# Side-chain swaps in a minibinder against a bacterial aldolase-family protein

The target is a bacterial HpcH/HpaI aldolase/citrate lyase domain-containing protein.

Target sequence: MLTSPLRLLFITNQPEVAAYVCARGVDRVFVDLEVLGKHERQGHLDTVISRHSLADVTRVRESVPPGKLLVRVNPVNPGSAEEVDEVLRRGADVVMLPMFRTPAEVETFCALVAGRARVCLLVETLGAMESLGRFSGCAASTRSTSG

Starting binder: QLVVRNFERVAENEEEFARIIEEAVRRAEEDEDVVLIIIDAEPPLPDGRYELPITIVSRKPRHQ

A model of the two together, with the target as the first chain:
Amino acid sequence: MLTSPLRLLFITNQPEVAAYVCARGVDRVFVDLEVLGKHERQGHLDTVISRHSLADVTRVRESVPPGKLLVRVNPVNPGSAEEVDEVLRRGADVVMLPMFRTPAEVETFCALVAGRARVCLLVETLGAMESLGRFSGCAASTRSTSG
Amino acid sequence: QLVVRNFERVAENEEEFARIIEEAVRRAEEDEDVVLIIIDAEPPLPDGRYELPITIVSRKPRHQ
């Protein structure tokens, strides 16, 4: 009999909130590094805007039980190796790759993680799920866009 | 087939916040059609309320 998958994620960068929701049975705390877009509104032309930061991964780690810290990183890009290394160093239990388009992107990402954590893929289609490999407990999460 | 629903809950205070979390945990555990629930909490509104965007991904009922 399959164990029921963990299916409740809570997005936060606040340690007190993270500890609270984990104590109430939330499956994973979700720290979101994915860039929402590059904006010139920040007073620094190079500044990218993301929901959360690498500092947030560290900040919540101590309040999140082992196994429950999920971090969404950016789609594969030239900086991915460094981003993945930093996220793992700060204690992510699961690393999520969003919005990939090709099996090659998935393969590259899994190679960067190299079995150091579980990989969670944000999948739009079932075909992409069939291409997923397992690396030290890889797990896929599915986002369906019906129609 | 999967269905995605996006909606927003509002918590007037910490007690309602807690209740919303407890309800989501119960639903994730008890509703066999639910695949994934994602709850988001932005910093509170100026008047102290919390808006909680929620995404629920469910399996479509099979003609029953």

All structures and outcomes here are computed rather than measured, so every statement about binding is a prediction from a modelled interface.

## Step 1: A18V and V35W

Swapping in A18V and V35W is predicted to weaken binding. In the starting design, A18 on the binder's helix rests against target Y20, while V35 on its second strand only grazes target R7. Both replacements add bulk, and the variant has no reliable placement on the target. Crowding is plausible, but either swap could be responsible. The starting sequence remains the working design.

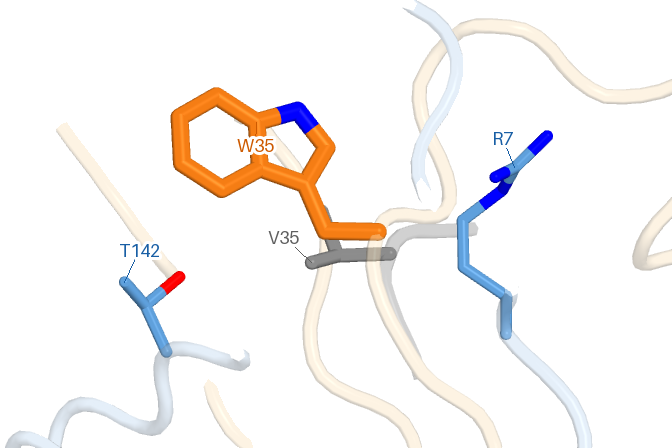
V35W near target R7 and T142, with the old side chain in gray, the new one in orange and target residues in blue. Here and below, any dashes link polar atoms that lie close in one sampled model; the text follows the consensus of the predictions, so the two can differ.

## Step 2: I21V

With I21V, the modelled interface improves. This helix position faces target F10, V21 and R24. Valine, one carbon smaller, keeps those partners and adds target Y20. Elsewhere, binder P43 meets target Q14 and binder V25 loses target G25. The shorter side chain may let the helix settle more comfortably against this largely hydrophobic patch. I21V is carried forward.

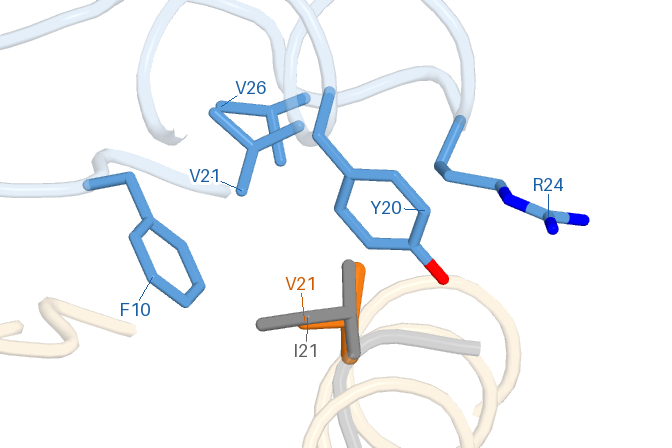
I21V with target F10, Y20, V21, R24 and V26.

## Step 3: I39V and A41M

Together, I39V and A41M are predicted to strengthen binding greatly. Position 39 lies on the binder's second strand, which pairs with a target strand. Valine preserves the backbone hydrogen bonds to target L9 and I11 and the contact with F10, but gives up L8. In the following loop, M41 retains alanine's contact with target F10 and backbone bond to I11, and also reaches target V17.

The binder shifts: its V25 regains target G25, its V21 leaves target F10 and Y20, and its P43 leaves target Q14. Flexible methionine may fill a hydrophobic space while valine makes room, though their contributions cannot be separated. Both join the working design.

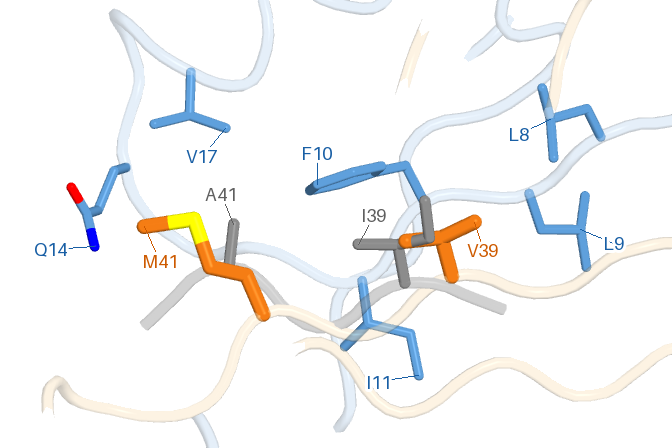
I39V and A41M with target L8, L9, F10, I11, Q14 and V17.

## Step 4: V21I, V25Y and A28I

The modelled interface deteriorates sharply with V21I, V25Y and A28I. All three enlarge one face of the binder's helix, where V21 touches the target's own V21, V25 sits against target L8 and G25, and A28 brushes L8. No dependable bound arrangement emerges. The added volume may hold the helix away from the target, and the swaps are dropped.

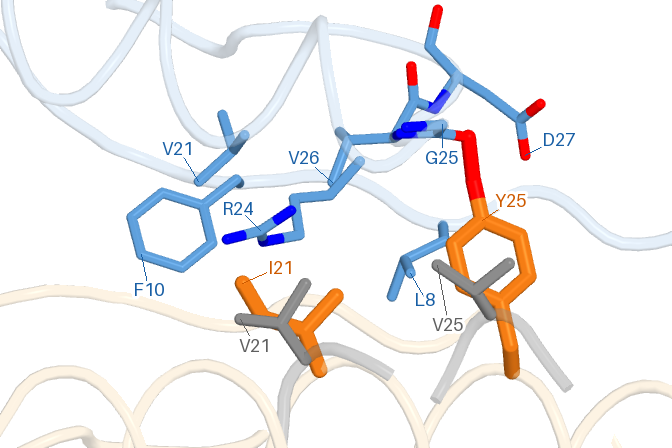
V25Y and V21I near target L8, F10, V21, R24 and G25.

## Step 5: L52F

L52F is predicted to impair binding severely. L52, on the binder's third strand, has no persistent contact with the target, yet the phenylalanine variant cannot be docked with confidence. The contacts do not explain this, although a rigid ring might disturb the binder's own fold. Leucine stays.

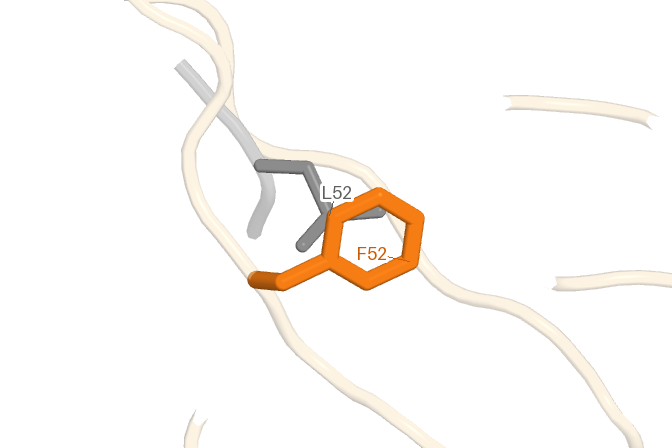
L52F, with no target residue close enough to be drawn.

## Step 6: D31Q, I38L and M41L

Combining D31Q, I38L and M41L is predicted to weaken binding greatly. Binder D31 is a loop residue with no regular partner at this stage, but I38 lies against target L9 and I11, and M41 against F10 and V17. The variant's position is uncertain. Leucine preserves hydrophobicity but lacks isoleucine's β-branching and methionine's reach, so shape may matter here. None of the three is kept.

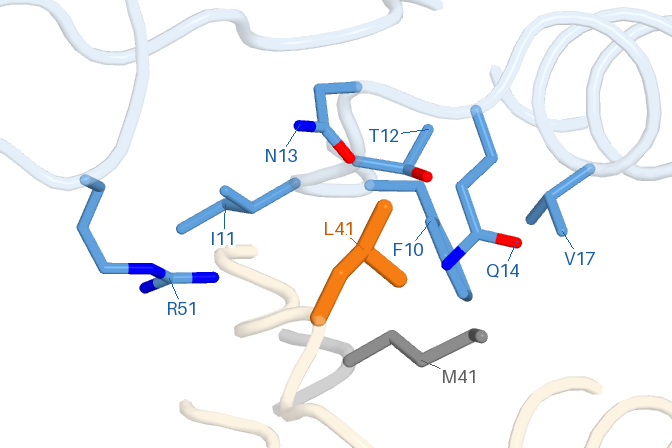
M41L laid onto the earlier design's pose, with target F10, I11, Q14, V17 and R51.

## Step 7: F17K, V34P and L36K

With F17K, V34P and L36K, the modelled interface deteriorates badly, and no well-defined complex remains. Binder F17 had rested on the rings of target F10 and Y20, and L36 on target R7 and L9. Lysines bring charge to both sites, one beside an arginine. Proline also removes a backbone NH at loop position 34, which has no stable target contact at this point. Any of these could contribute, and all are discarded.

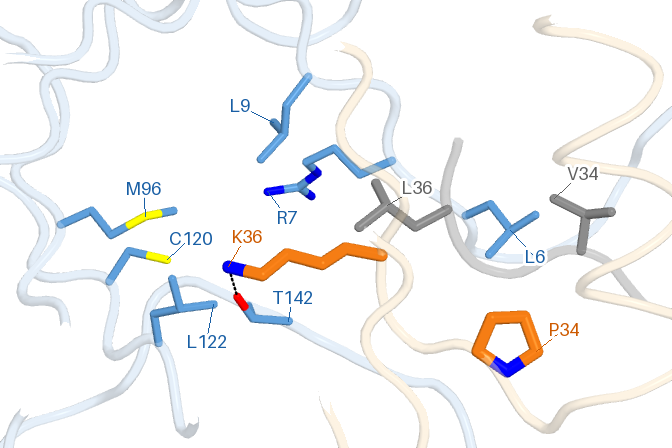
L36K and V34P near target L6, R7, L9, M96 and L122.

## Step 8: V4F, V35L and I37D

The set V4F, V35L and I37D is predicted to impair binding heavily. Binder V4, on the first strand, has no lasting target contact, and V35 only skims target L6 and R7. I37 is central: its backbone bonds to target R7 and L9 while its side chain covers L8. Aspartate is a poor strand former and costly to bury, making it the likeliest suspect, though it is not tested alone. The variant finds no convincing pose and is dropped.

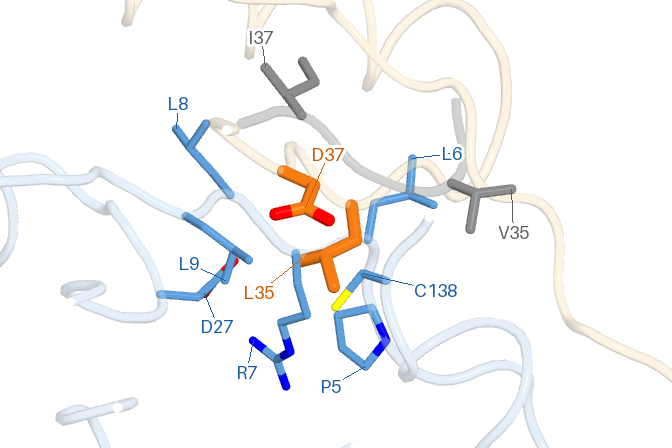
I37D and V35L laid onto the earlier design's pose, with target L6, R7, L8 and L9.

## Step 9: I38E and D40L

A large loss of binding is predicted for I38E with D40L. On the binder's pairing strand, I38 covers target L9 and I11, while D40 touches I11 and forms a salt bridge with target R51. The swaps put a charge on the hydrophobic site and remove the arginine's partner, which probably explains why the variant cannot be placed reliably. The working design is unchanged.

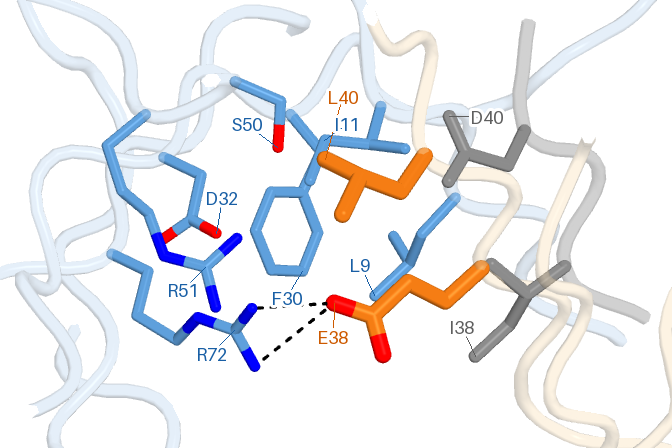
D40L and I38E near target L9, I11, F30 and R51.

## Step 10: E32P, E42Q and E51R

E32P, E42Q and E51R are predicted to improve binding. None of these binder glutamates holds a consistent target contact, and among the replacements only Q42 comes fleetingly against target R51. Direct contacts therefore explain little. Proline may stiffen the loop at 32, or removing negative charge from that loop, the loop at 42 and the third strand may help. All three are carried forward.

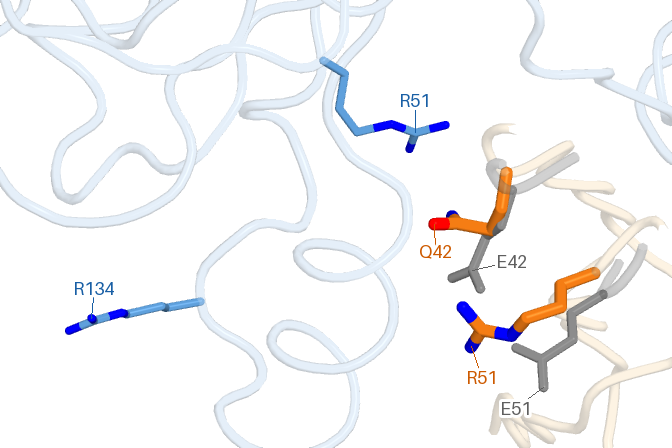
E42Q and E51R with target R51 and R134.

## Step 11: N6D

N6D leaves predicted binding essentially unchanged. Neither asparagine nor the similarly shaped aspartate engages the target steadily from this spot on the binder's first strand, so the new charge seems to matter little. The working design retains N6.

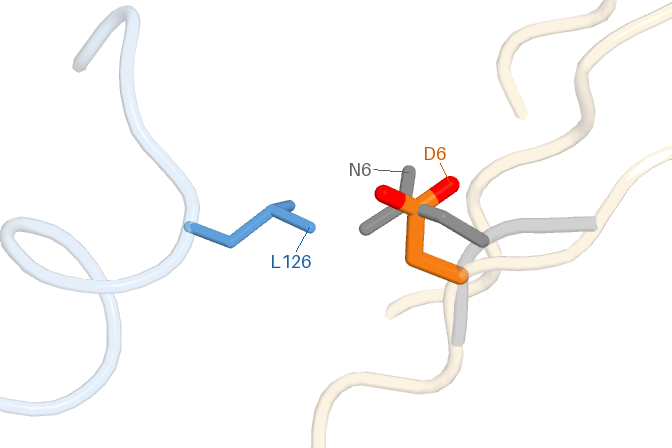
N6D with target L126.

## Step 12: D31N

The modelled interface holds about level with D31N. In the current working design, this binder loop residue has a backbone hydrogen bond with target R7, and asparagine preserves it. The side chain's charge appears dispensable, but with nothing gained, D31 stays.

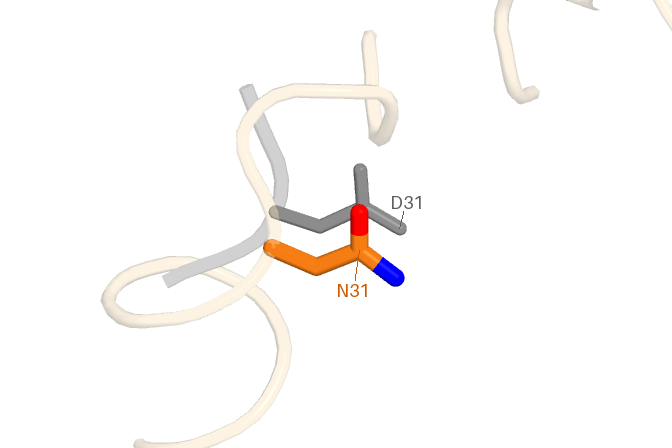
D31N, with no target residue near enough to be shown.

## Step 13: R27L and E29R

Swapping in R27L and E29R makes no appreciable difference to predicted binding. On the binder's helix, position 27 stays clear of the target either way. E29 brushes target R7, and arginine there brushes R7 and G25. Binder L2 also picks up target M129. These contacts seem too peripheral to matter, and the swaps are not adopted.

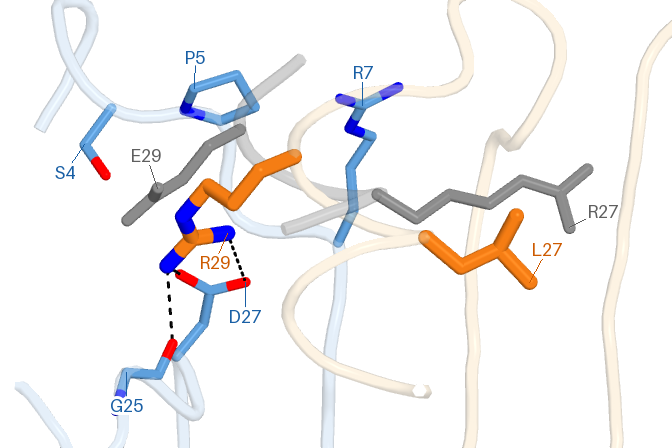
E29R and R27L near target P5, R7, G25 and D27.

## Step 14: V25I, A28I and V34Y

V25I, A28I and V34Y are predicted to weaken binding substantially. Binder I25 keeps target L8 but trades G25 for R24. I28 adds side-chain contact with target R7, and the backbone hydrogen bonds from positions 28 and 34 to R7 survive. No lost contact obviously accounts for so large a drop. As in step 4, enlarging 25 and 28 may strain a close fit, although tyrosine could also contribute. The smaller residues remain.

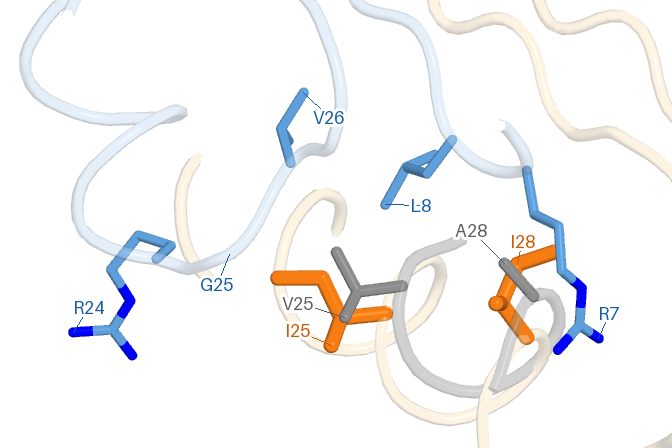
V25I and A28I with target R7, L8, R24, G25 and V26.

## Step 15: A18I, I38V and D40M

The modelled interface deteriorates steeply with A18I, I38V and D40M. Binder I18 leans more fully on target Y20, but V38 loses isoleucine's reach to target V123 while keeping L9 and I11. M40 still touches I11 but cannot form the salt bridge to target R51. The pose shifts, bringing binder A28 against target R7 and breaking a backbone hydrogen bond between M41 and R51. Losing the hold on R51 may outweigh the extra helix contact. The set is dropped.

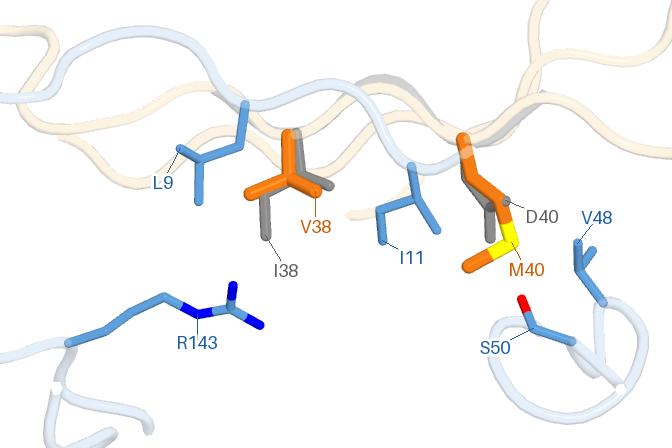
I38V and D40M, with the old binder laid onto the new pose, near target L9, I11, V48 and S50.

## Step 16: A24I and L36W

Pairing A24I with L36W is predicted to impair binding. On the binder's helix, I24 touches target L8 just as alanine does. On the strand, W36 keeps target L9, loses R7 and reaches M96 and A140. The binder shifts, suggesting that the added bulk displaces it from a better fit. Neither swap is kept.

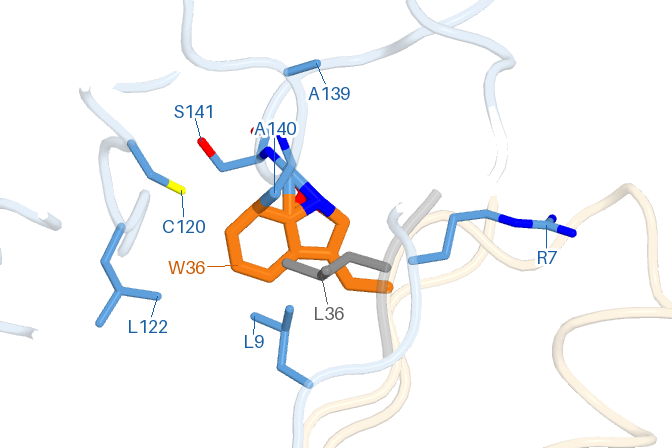
L36W with target R7, L9, C120, L122 and A140.

## Step 17: F17Y

F17Y alone is predicted to weaken binding sharply. Binder F17 contacts both target F10 and Y20, whereas tyrosine retains only Y20. Binder E22 gains target R24, but the M41 backbone bond to target R51 disappears. The hydroxyl probably fits poorly in this hydrophobic cluster, and a preference for a nonpolar ring would also fit the F17K variant in step 7. Phenylalanine stays.

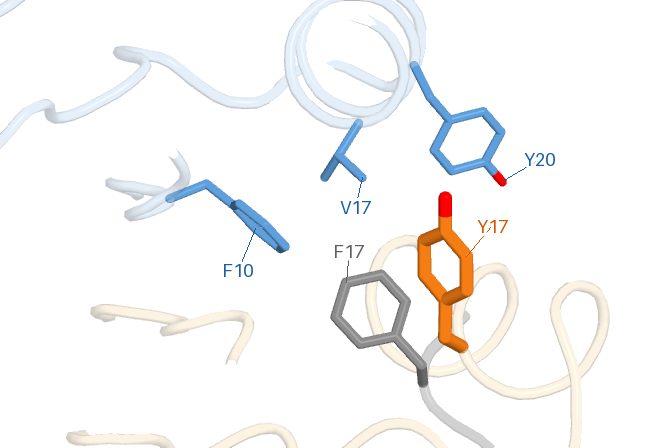
F17Y with target F10, V17 and Y20.

## The final design

The best design is the one from step 10, carrying I21V, E32P, I39V, A41M, E42Q and E51R. It is predicted to bind far more strongly than the start, with a confidently modelled interface.

Final binder: QLVVRNFERVAENEEEFARIVEEAVRRAEEDPDVVLIIVDMQPPLPDGRYRLPITIVSRKPRHQ

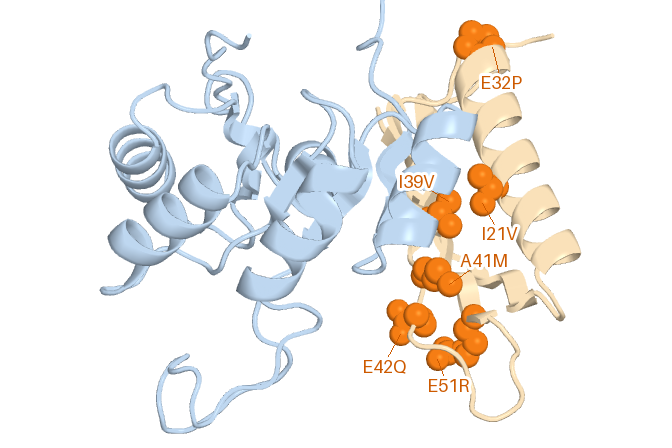
The whole final complex, with the target in pale blue, the binder in pale orange and side chains that differ from the start as orange spheres.

## What this target wants

The predictions favor a binder strand that pairs with target R7 through I11, using the backbones of I37, V39 and M41. Its side chains are best kept hydrophobic and closely fitted: binder L36 and I38 over target L9, I37 over L8, V39 against F10, and M41 reaching F10 and V17. An acidic residue at binder position 40 complements target R51.

On the binder's helix, the models favor phenylalanine at 17 against target F10 and Y20, valine at 21 and 25, and alanine at 18, 24 and 28. At the edges, binder A28, D31 and V34 make backbone hydrogen bonds with target R7, and the binder's N-terminus meets target L126 and E130.

The predictions argue against extra bulk on the helix face, polar groups at hydrophobic sites and loss of the salt bridge, though most of this evidence comes from combined swaps. Binder positions 6, 27, 29 and 31 tolerate some changes in charge. Distance from the target is no guarantee of tolerance, however, since phenylalanine at 52 is strongly disfavored.